Interviewer: What is the target?

Designer: A nucleotidyltransferase family protein from Thiocystis violascens. The site is mostly helical, with hydrophobic and aromatic patches among charged residues.

Interviewer: The target sequence is: MIPNHSHDGVLPPFLPGGSPAEKGAMAPYRAELFEVIQRFGNTKERREILEGLVNYRNALRAAGIHSGFQWLDGSFVEDCEKIRGRPPKDIDIITFSVRPDAVSESASWREFVLSRPDLFDPETTKLHFRCDAYFVDLSVNPVHLVAHTRYWFGLFSHQRDTFLWKGMIEVPFGRNDSDVELLLSSEIQNAS

The starting 63-residue minibinder is: DDDDFFDVYLLYLFQRAEKYAEKMGDDELLRELERLKKIVNDDAEAFDDAISFLENFLKSRKR

Folding the sequences together gives this model.
Amino acid sequence: MIPNHSHDGVLPPFLPGGSPAEKGAMAPYRAELFEVIQRFGNTKERREILEGLVNYRNALRAAGIHSGFQWLDGSFVEDCEKIRGRPPKDIDIITFSVRPDAVSESASWREFVLSRPDLFDPETTKLHFRCDAYFVDLSVNPVHLVAHTRYWFGLFSHQRDTFLWKGMIEVPFGRNDSDVELLLSSEIQNAS
Amino acid sequence: DDDDFFDVYLLYLFQRAEKYAEKMGDDELLRELERLKKIVNDDAEAFDDAISFLENFLKSRKR
Repeated sequence: MIPNHSHDGVLPPFLPGGSPAEKGAMAPYRAELFEVIQRFGNTKERREILEGLVNYRNALRAAGIHSGFQWLDGSFVEDCEKIRGRPPKDIDIITFSVRPDAVSESASWREFVLSRPDLFDPETTKLHFRCDAYFVDLSVNPVHLVAHTRYWFGLFSHQRDTFLWKGMIEVPFGRNDSDVELLLSSEIQNAS
Repeated sequence: DDDDFFDVYLLYLFQRAEKYAEKMGDDELLRELERLKKIVNDDAEAFDDAISFLENFLKSRKR
């Protein structure tokens, strides 16, 4: 469940009154993508970003990347309309997934990654999908995976300009988004 | 695989730094970048420092 925003307009880094050892008491807060759309898809600008996110997830699937989960962050998960007087421009995401079977060997994976800036270069994914997108490869050596995950968690847990400690959302990433695509299409029709 | 210790974003940072070094004909920098890749491969704790170094390097080389 996605908690309410704090007075600073961010998701809280942990739930007040709960034990830090309690499951779900700390960010990332686990939610289904349809919950994210229902909570954050309340404006045309936000629905356009969410459409971009679904398109990005489909582009990953088209490339053979279709398992794992994503962290959702940035001003998109904040109450930036109230706090800053304007909508978010994009969504920050990290996809945690495994390599496509066709490029699972290390050298071929590195070549594939560098050949696909549309999937893996944040500057390009931001332009194409409105997603400032990063990718954590679950196939790397486990000690390195821990270091990578710790770095990205730390970076995503702080608001960019203020370094305010903040929460983020975790959503599953699977083979399709058919239920979400139907919901998002319905929201767009109703808003017009 | 034993040979793949790089984060995807780190790969792009190295590529950009290498392209800069090649454009400038800076063979010493190319050797330094190869040494940094080895350090990161051999020590997972070097990951944060490598990203910070490459980001600062690339930022300082903007026009």

How do they meet?

Designer: The binder's opening loop and first helix cover the target's R110, V113, F120 and F135, while its third helix lies against H144, H148 and Y151. Residues numbered 99 and above are the target's; the rest are the binder's. All structures and binding changes here are computed, not measured in a lab.

Interviewer: How does the variant with D3→E, V8→I, A44→Q and F47→N fare against the starting design?

Designer: It is predicted to fare worse. I8 keeps valine's hydrophobic neighbours and adds W109, and Q44 adds A147. But position 3 loses its backbone hydrogen bond to R110, and N47 only grazes H148 and Y151, where phenylalanine nestled. Losing that ring may outweigh the gains.

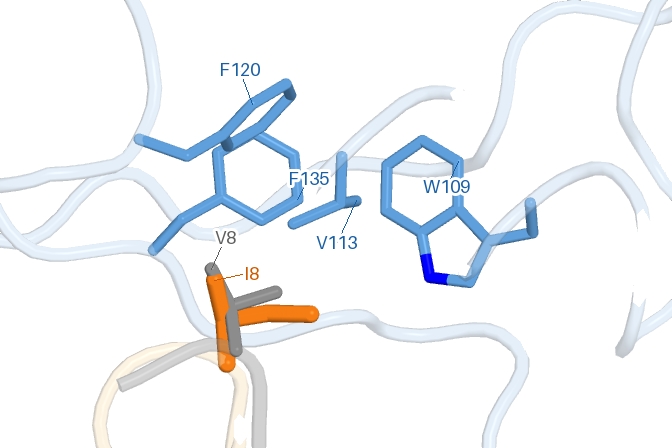
V8→I beside the target's W109, V113, F120 and F135, with the old side chain gray, the new one orange and target residues blue. Each close-up shows one of several predicted models, with close polar atoms joined by dashes; only those that persist from model to model count as bonds in the text.

Interviewer: What's the verdict on V8→F with A44→E?

Designer: Unfavourable, with much weaker predicted binding. F8 additionally reaches W109 and D137, while E44 trades H144 for A147. F5's backbone hydrogen bond to H148 and E45's salt bridge with R150 disappear. Larger side chains may disturb the fit even while touching more of the target.

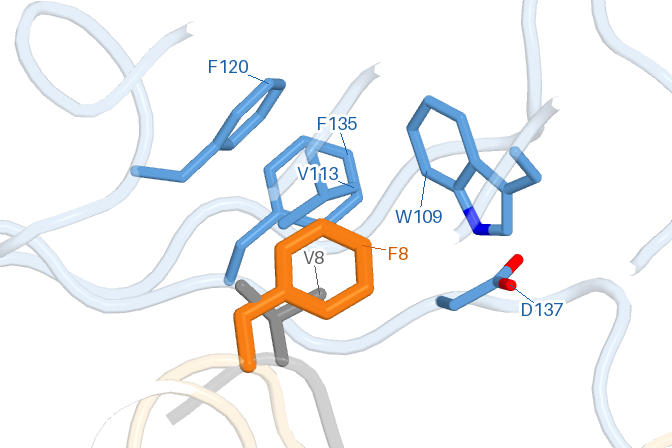
V8→F with the target's W109, V113, F120, F135 and D137.

Interviewer: True or false: F6→Y with F47→D would boost affinity.

Designer: False; predicted affinity goes down. Position 6 stays peripheral. D47 hydrogen-bonds to H148 but gives up Y151, and V8 loses touch with V113. A small charged group is probably a poor substitute for a ring against this aromatic surface.

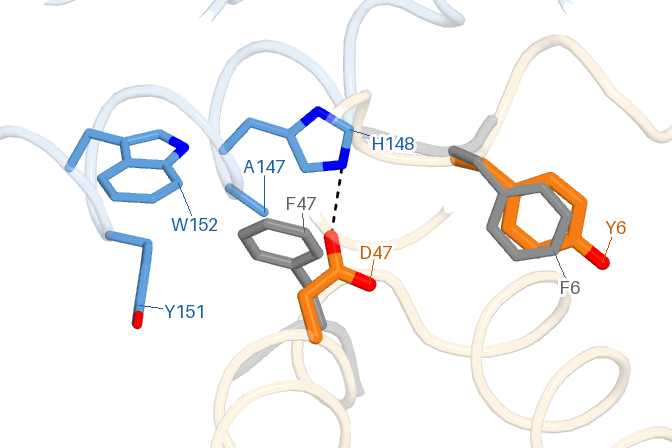
F47→D and F6→Y with the target's A147, H148, Y151 and W152.

Interviewer: Do F5→L, V40→S, F47→V and D48→L leave the target bound more firmly?

Designer: No, far less firmly in the prediction. F5 lay against H144, whereas L5 finds no lasting partner, and V47 merely brushes H148. Positions 40 and 48 keep similar contacts, while D4's salt bridge with R99 goes. Staying hydrophobic is apparently not enough, though no edit can be blamed alone.

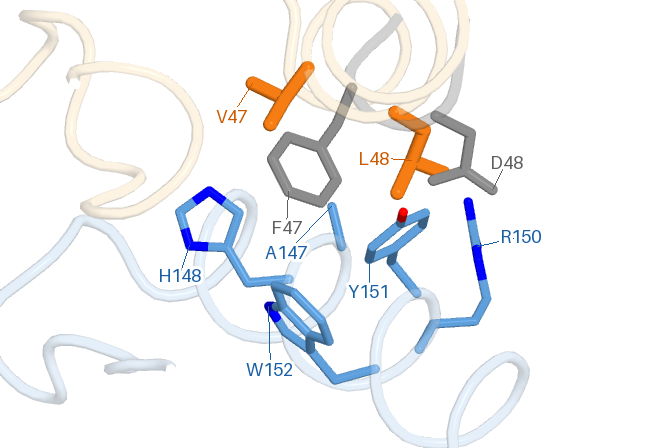
F47→V and D48→L with the target's A147, H148, R150, Y151 and W152.

Interviewer: What is the expected outcome of D3→P, D4→N and F47→D?

Designer: Probably diminished binding. P3 loses the backbone hydrogen bond to R110. Neutral N4 exchanges the R99 salt bridge for a hydrogen bond to S106's backbone. D47 again bonds to H148 and leaves Y151, so the new polar contacts seem not to repay the losses.

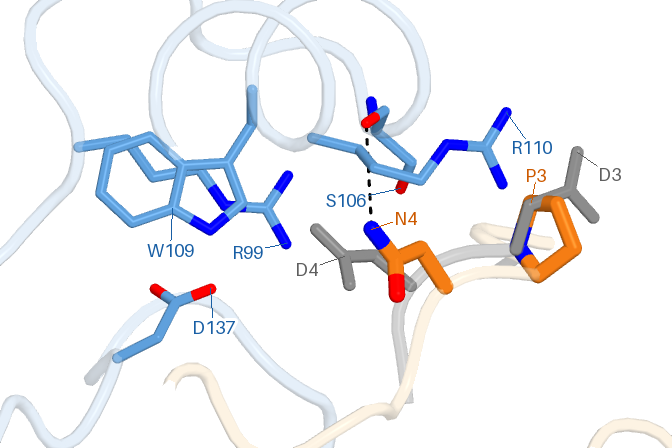
D4→N and D3→P with the target's R99, S106, W109, R110 and D137.

Interviewer: Is the variant with F6→N, L11→Q, A44→S and I51→M worse at binding than the running best?

Designer: Yes, it is predicted to be worse. N6 stays marginal, and M51 adds W152. But Q11 only skims R110 and V113, where leucine sat snugly, and S44 leaves V143 and H144. F5 also loses H144 and H148. Thinner packing may explain it. The starting design remains the running best.

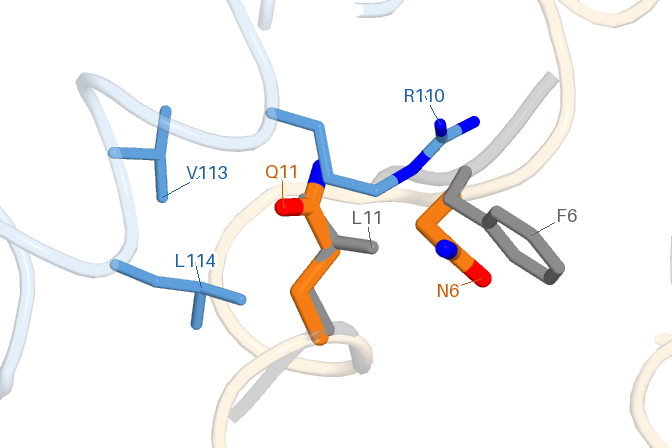
L11→Q and F6→N with the target's R110, V113 and L114.

Interviewer: How does the variant with D3→Y and D48→A fare?

Designer: It fares better in the prediction and becomes the running best. Y3 keeps the backbone hydrogen bond to R110 and adds another to S106. A48 rests against Y151 as aspartate did. The loop may be better anchored, and alanine may suit an aromatic neighbour better than a charge does, but the effects can't be separated.

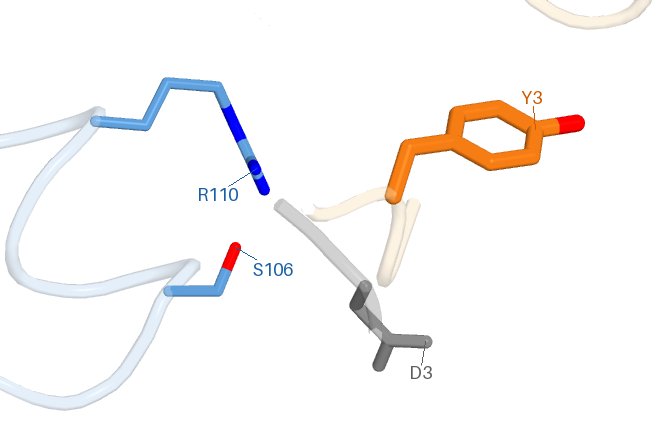
D3→Y with the target's S106 and R110.

Interviewer: What's the verdict on R16→F with E45→H?

Designer: Unfavourable, with weaker predicted binding. R16 formed salt bridges with D121 and E123, whereas F16 hardly reaches D121. H45 loses glutamate's bridge to R150 and gains nothing steady. Both edits remove a charge that complemented the target, which is the likely cost.

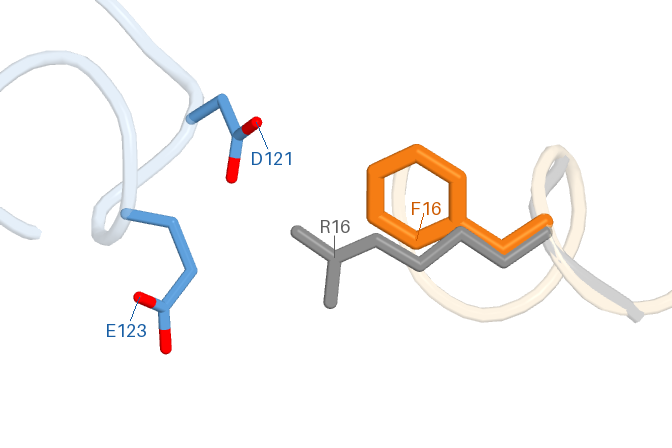
R16→F with the target's D121 and E123.

Interviewer: True or false: D1→R, D4→N, R16→E and F47→M would boost affinity.

Designer: False; predicted affinity falls sharply. The binder can't be placed reliably, so only the old contacts offer clues. D1 had a backbone hydrogen bond to R110, D4 paired with R99, R16 with D121 and E123, and F47 met H148 and Y151. The reversals at 1 and 16 could set like charges against each other.

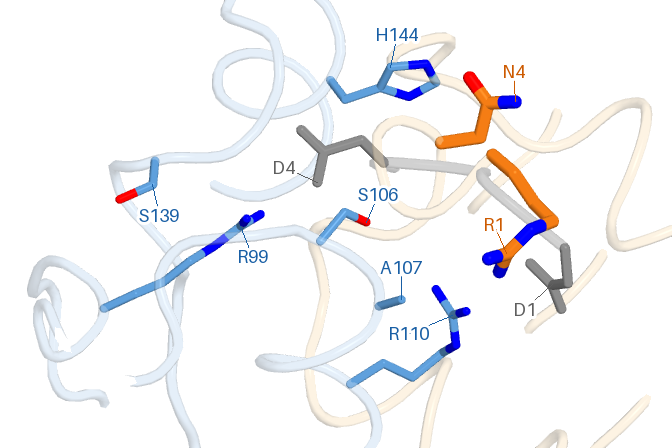
D4→N and D1→R, laid onto the earlier design's pose, with the target's R99, S106, A107, R110, S139 and H144.

Interviewer: Do F5→Q, D7→S, V8→P and A44→P leave the target bound more firmly?

Designer: Yes, more firmly as modelled, and all four carry forward. Q5 keeps phenylalanine's contacts with H144 and H148 and adds a hydrogen bond to N141's backbone. P8 still meets V113, F120 and F135, and P44 still meets V143 and H144. Both prolines sit at the beginning of a helix, where their rigidity may help. The gain comes despite S7 losing the hydrogen bond to W152 and D4 its bridge to R99.

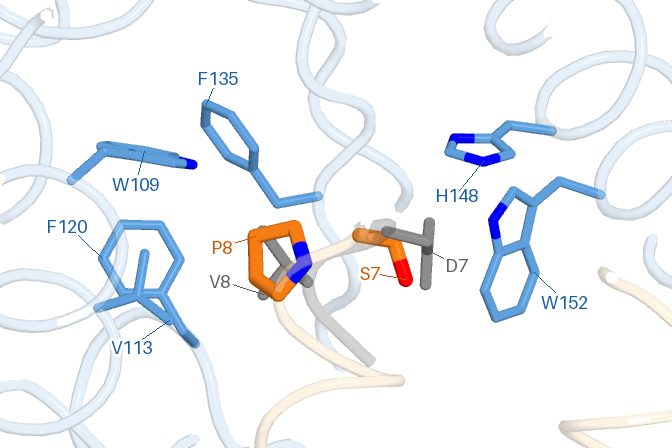
V8→P and D7→S with the target's W109, V113, F120, F135, H148 and W152.

Interviewer: What is the expected outcome of D4→E with F47→Y?

Designer: Probably about unchanged binding, so neither edit is kept. Position 4, previously loose, gains a backbone hydrogen bond to R99 and contact with S106. Y47 preserves the ring against H148 and Y151 and hydrogen-bonds to W152. The extra bonds bring no evident benefit.

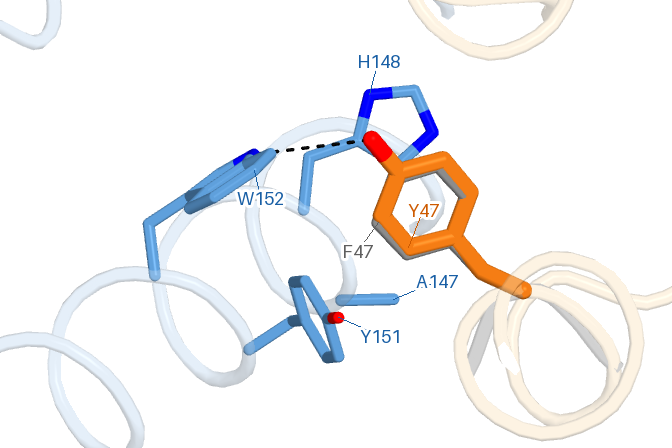
F47→Y with the target's A147, H148, Y151 and W152.

Interviewer: Is the variant with D4→E, L11→R and R16→K worse at binding than the running best?

Designer: No, it is predicted to be better, and it takes over. E4 is only loosely engaged, and K16 retains the bridges to D121 and E123. R11 lies along R110 and V113 as leucine did, despite bringing a positive charge near R110. Elsewhere, D2 settles against S106 and A107 and K62 pairs with E123, while Q5's bond to H148 and Q15's contact with L114 go. These contacts don't clearly explain the gain.

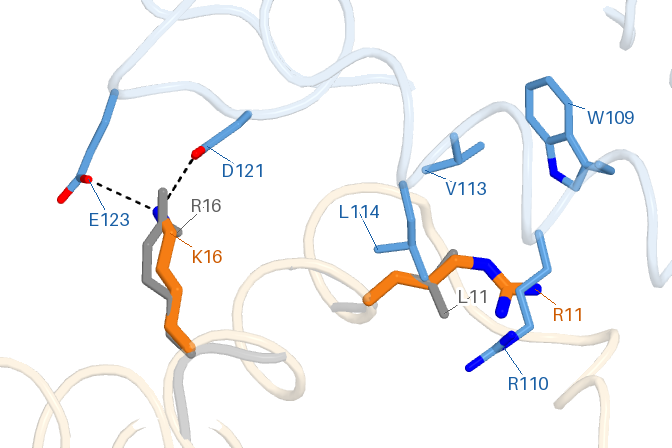
L11→R and R16→K with the target's W109, R110, V113, L114, D121 and E123.

Interviewer: How does the variant with Y9→K, Y12→N and N41→S fare?

Designer: Far worse in the prediction, with no trustworthy arrangement of the complex. Y9 lay against P122, Y134 and W152. Y12 covered V113, L114, P117, F120 and D121, hydrogen-bonding to the target's backbone. N41 made a backbone hydrogen bond to H144. Replacing both broad rings with polar side chains probably strips out central packing.

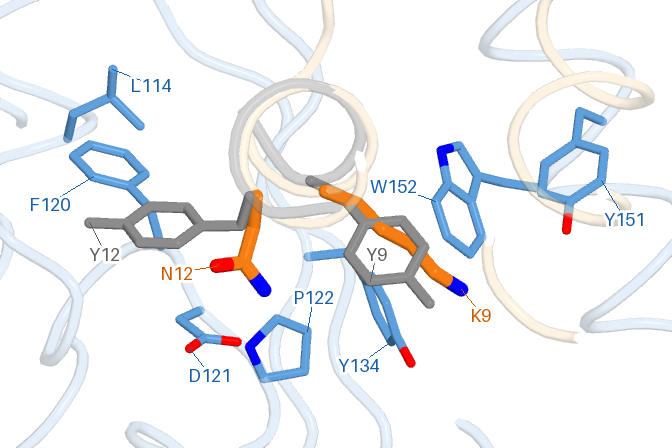
Y12→N and Y9→K, laid onto the earlier design's pose, with the target's L114, F120, D121, P122, Y134, Y151 and W152.

Interviewer: What's the verdict on D2→E, F6→I, Y12→V and P44→A?

Designer: Unfavourable, with much weaker predicted binding and again an uncertain placement. D2 had hydrogen-bonded to S106, F6 was peripheral, and alanine at 44 had served in earlier designs. That makes Y12→V the main suspect, since valine lacks both tyrosine's reach and its hydroxyl, but it isn't isolated.

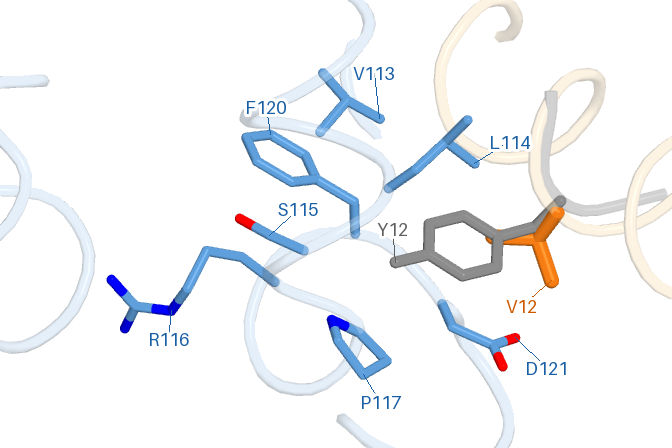
Y12→V, laid onto the earlier design's pose, with the target's V113, L114, S115, R116, P117, F120 and D121.

Interviewer: True or false: Q5→K, P8→V and P44→Y would boost affinity.

Designer: False; predicted affinity drops steeply. K5 still touches H144 but loses the bond to N141. V8 keeps proline's partners, and Y44 adds A147. D2 slips from S106 and A107, and R11 from V113. Losing the prolines' rigidity may contribute, though the contacts can't show that.

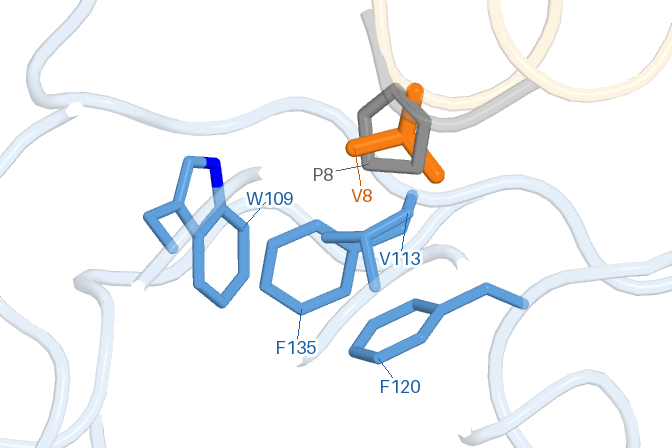
P8→V with the target's W109, V113, F120 and F135.

Interviewer: Which design is best overall?

Designer: The one carrying D3→Y, D4→E, F5→Q, D7→S, V8→P, L11→R, R16→K, A44→P and D48→A. Its interface is confidently modelled, and it is predicted to bind far better than the start.

Its sequence is: DDYEQFSPYLRYLFQKAEKYAEKMGDDELLRELERLKKIVNDDPEAFADAISFLENFLKSRKR

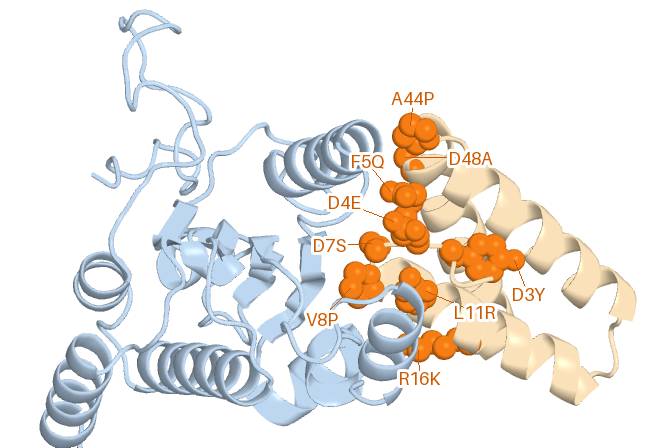
The final complex, with the target pale blue, the binder pale orange and side chains that differ from the start as orange spheres.

Interviewer: What does this target want from a binder?

Designer: The predictions favor aromatic side chains at the binder's core contacts: Y9 against P122, Y134 and W152, Y12 across V113 to D121, and phenylalanine or tyrosine at 47 against H148 and Y151. They favor compact residues at 8, facing V113, F120 and F135, and at 44, facing V143 and H144, with prolines in the best design. Position 16 suits a positive charge for D121 and E123, glutamine at 5 can reach N141's backbone, and alanine suffices at 48.

They argue against removing the rings at 9, 12 and 47, adding bulk at 8 or 44, and dropping the positive charge at 16. Because edits came in groups, each preference is an inference, and whether any of these designs really binds is unknown.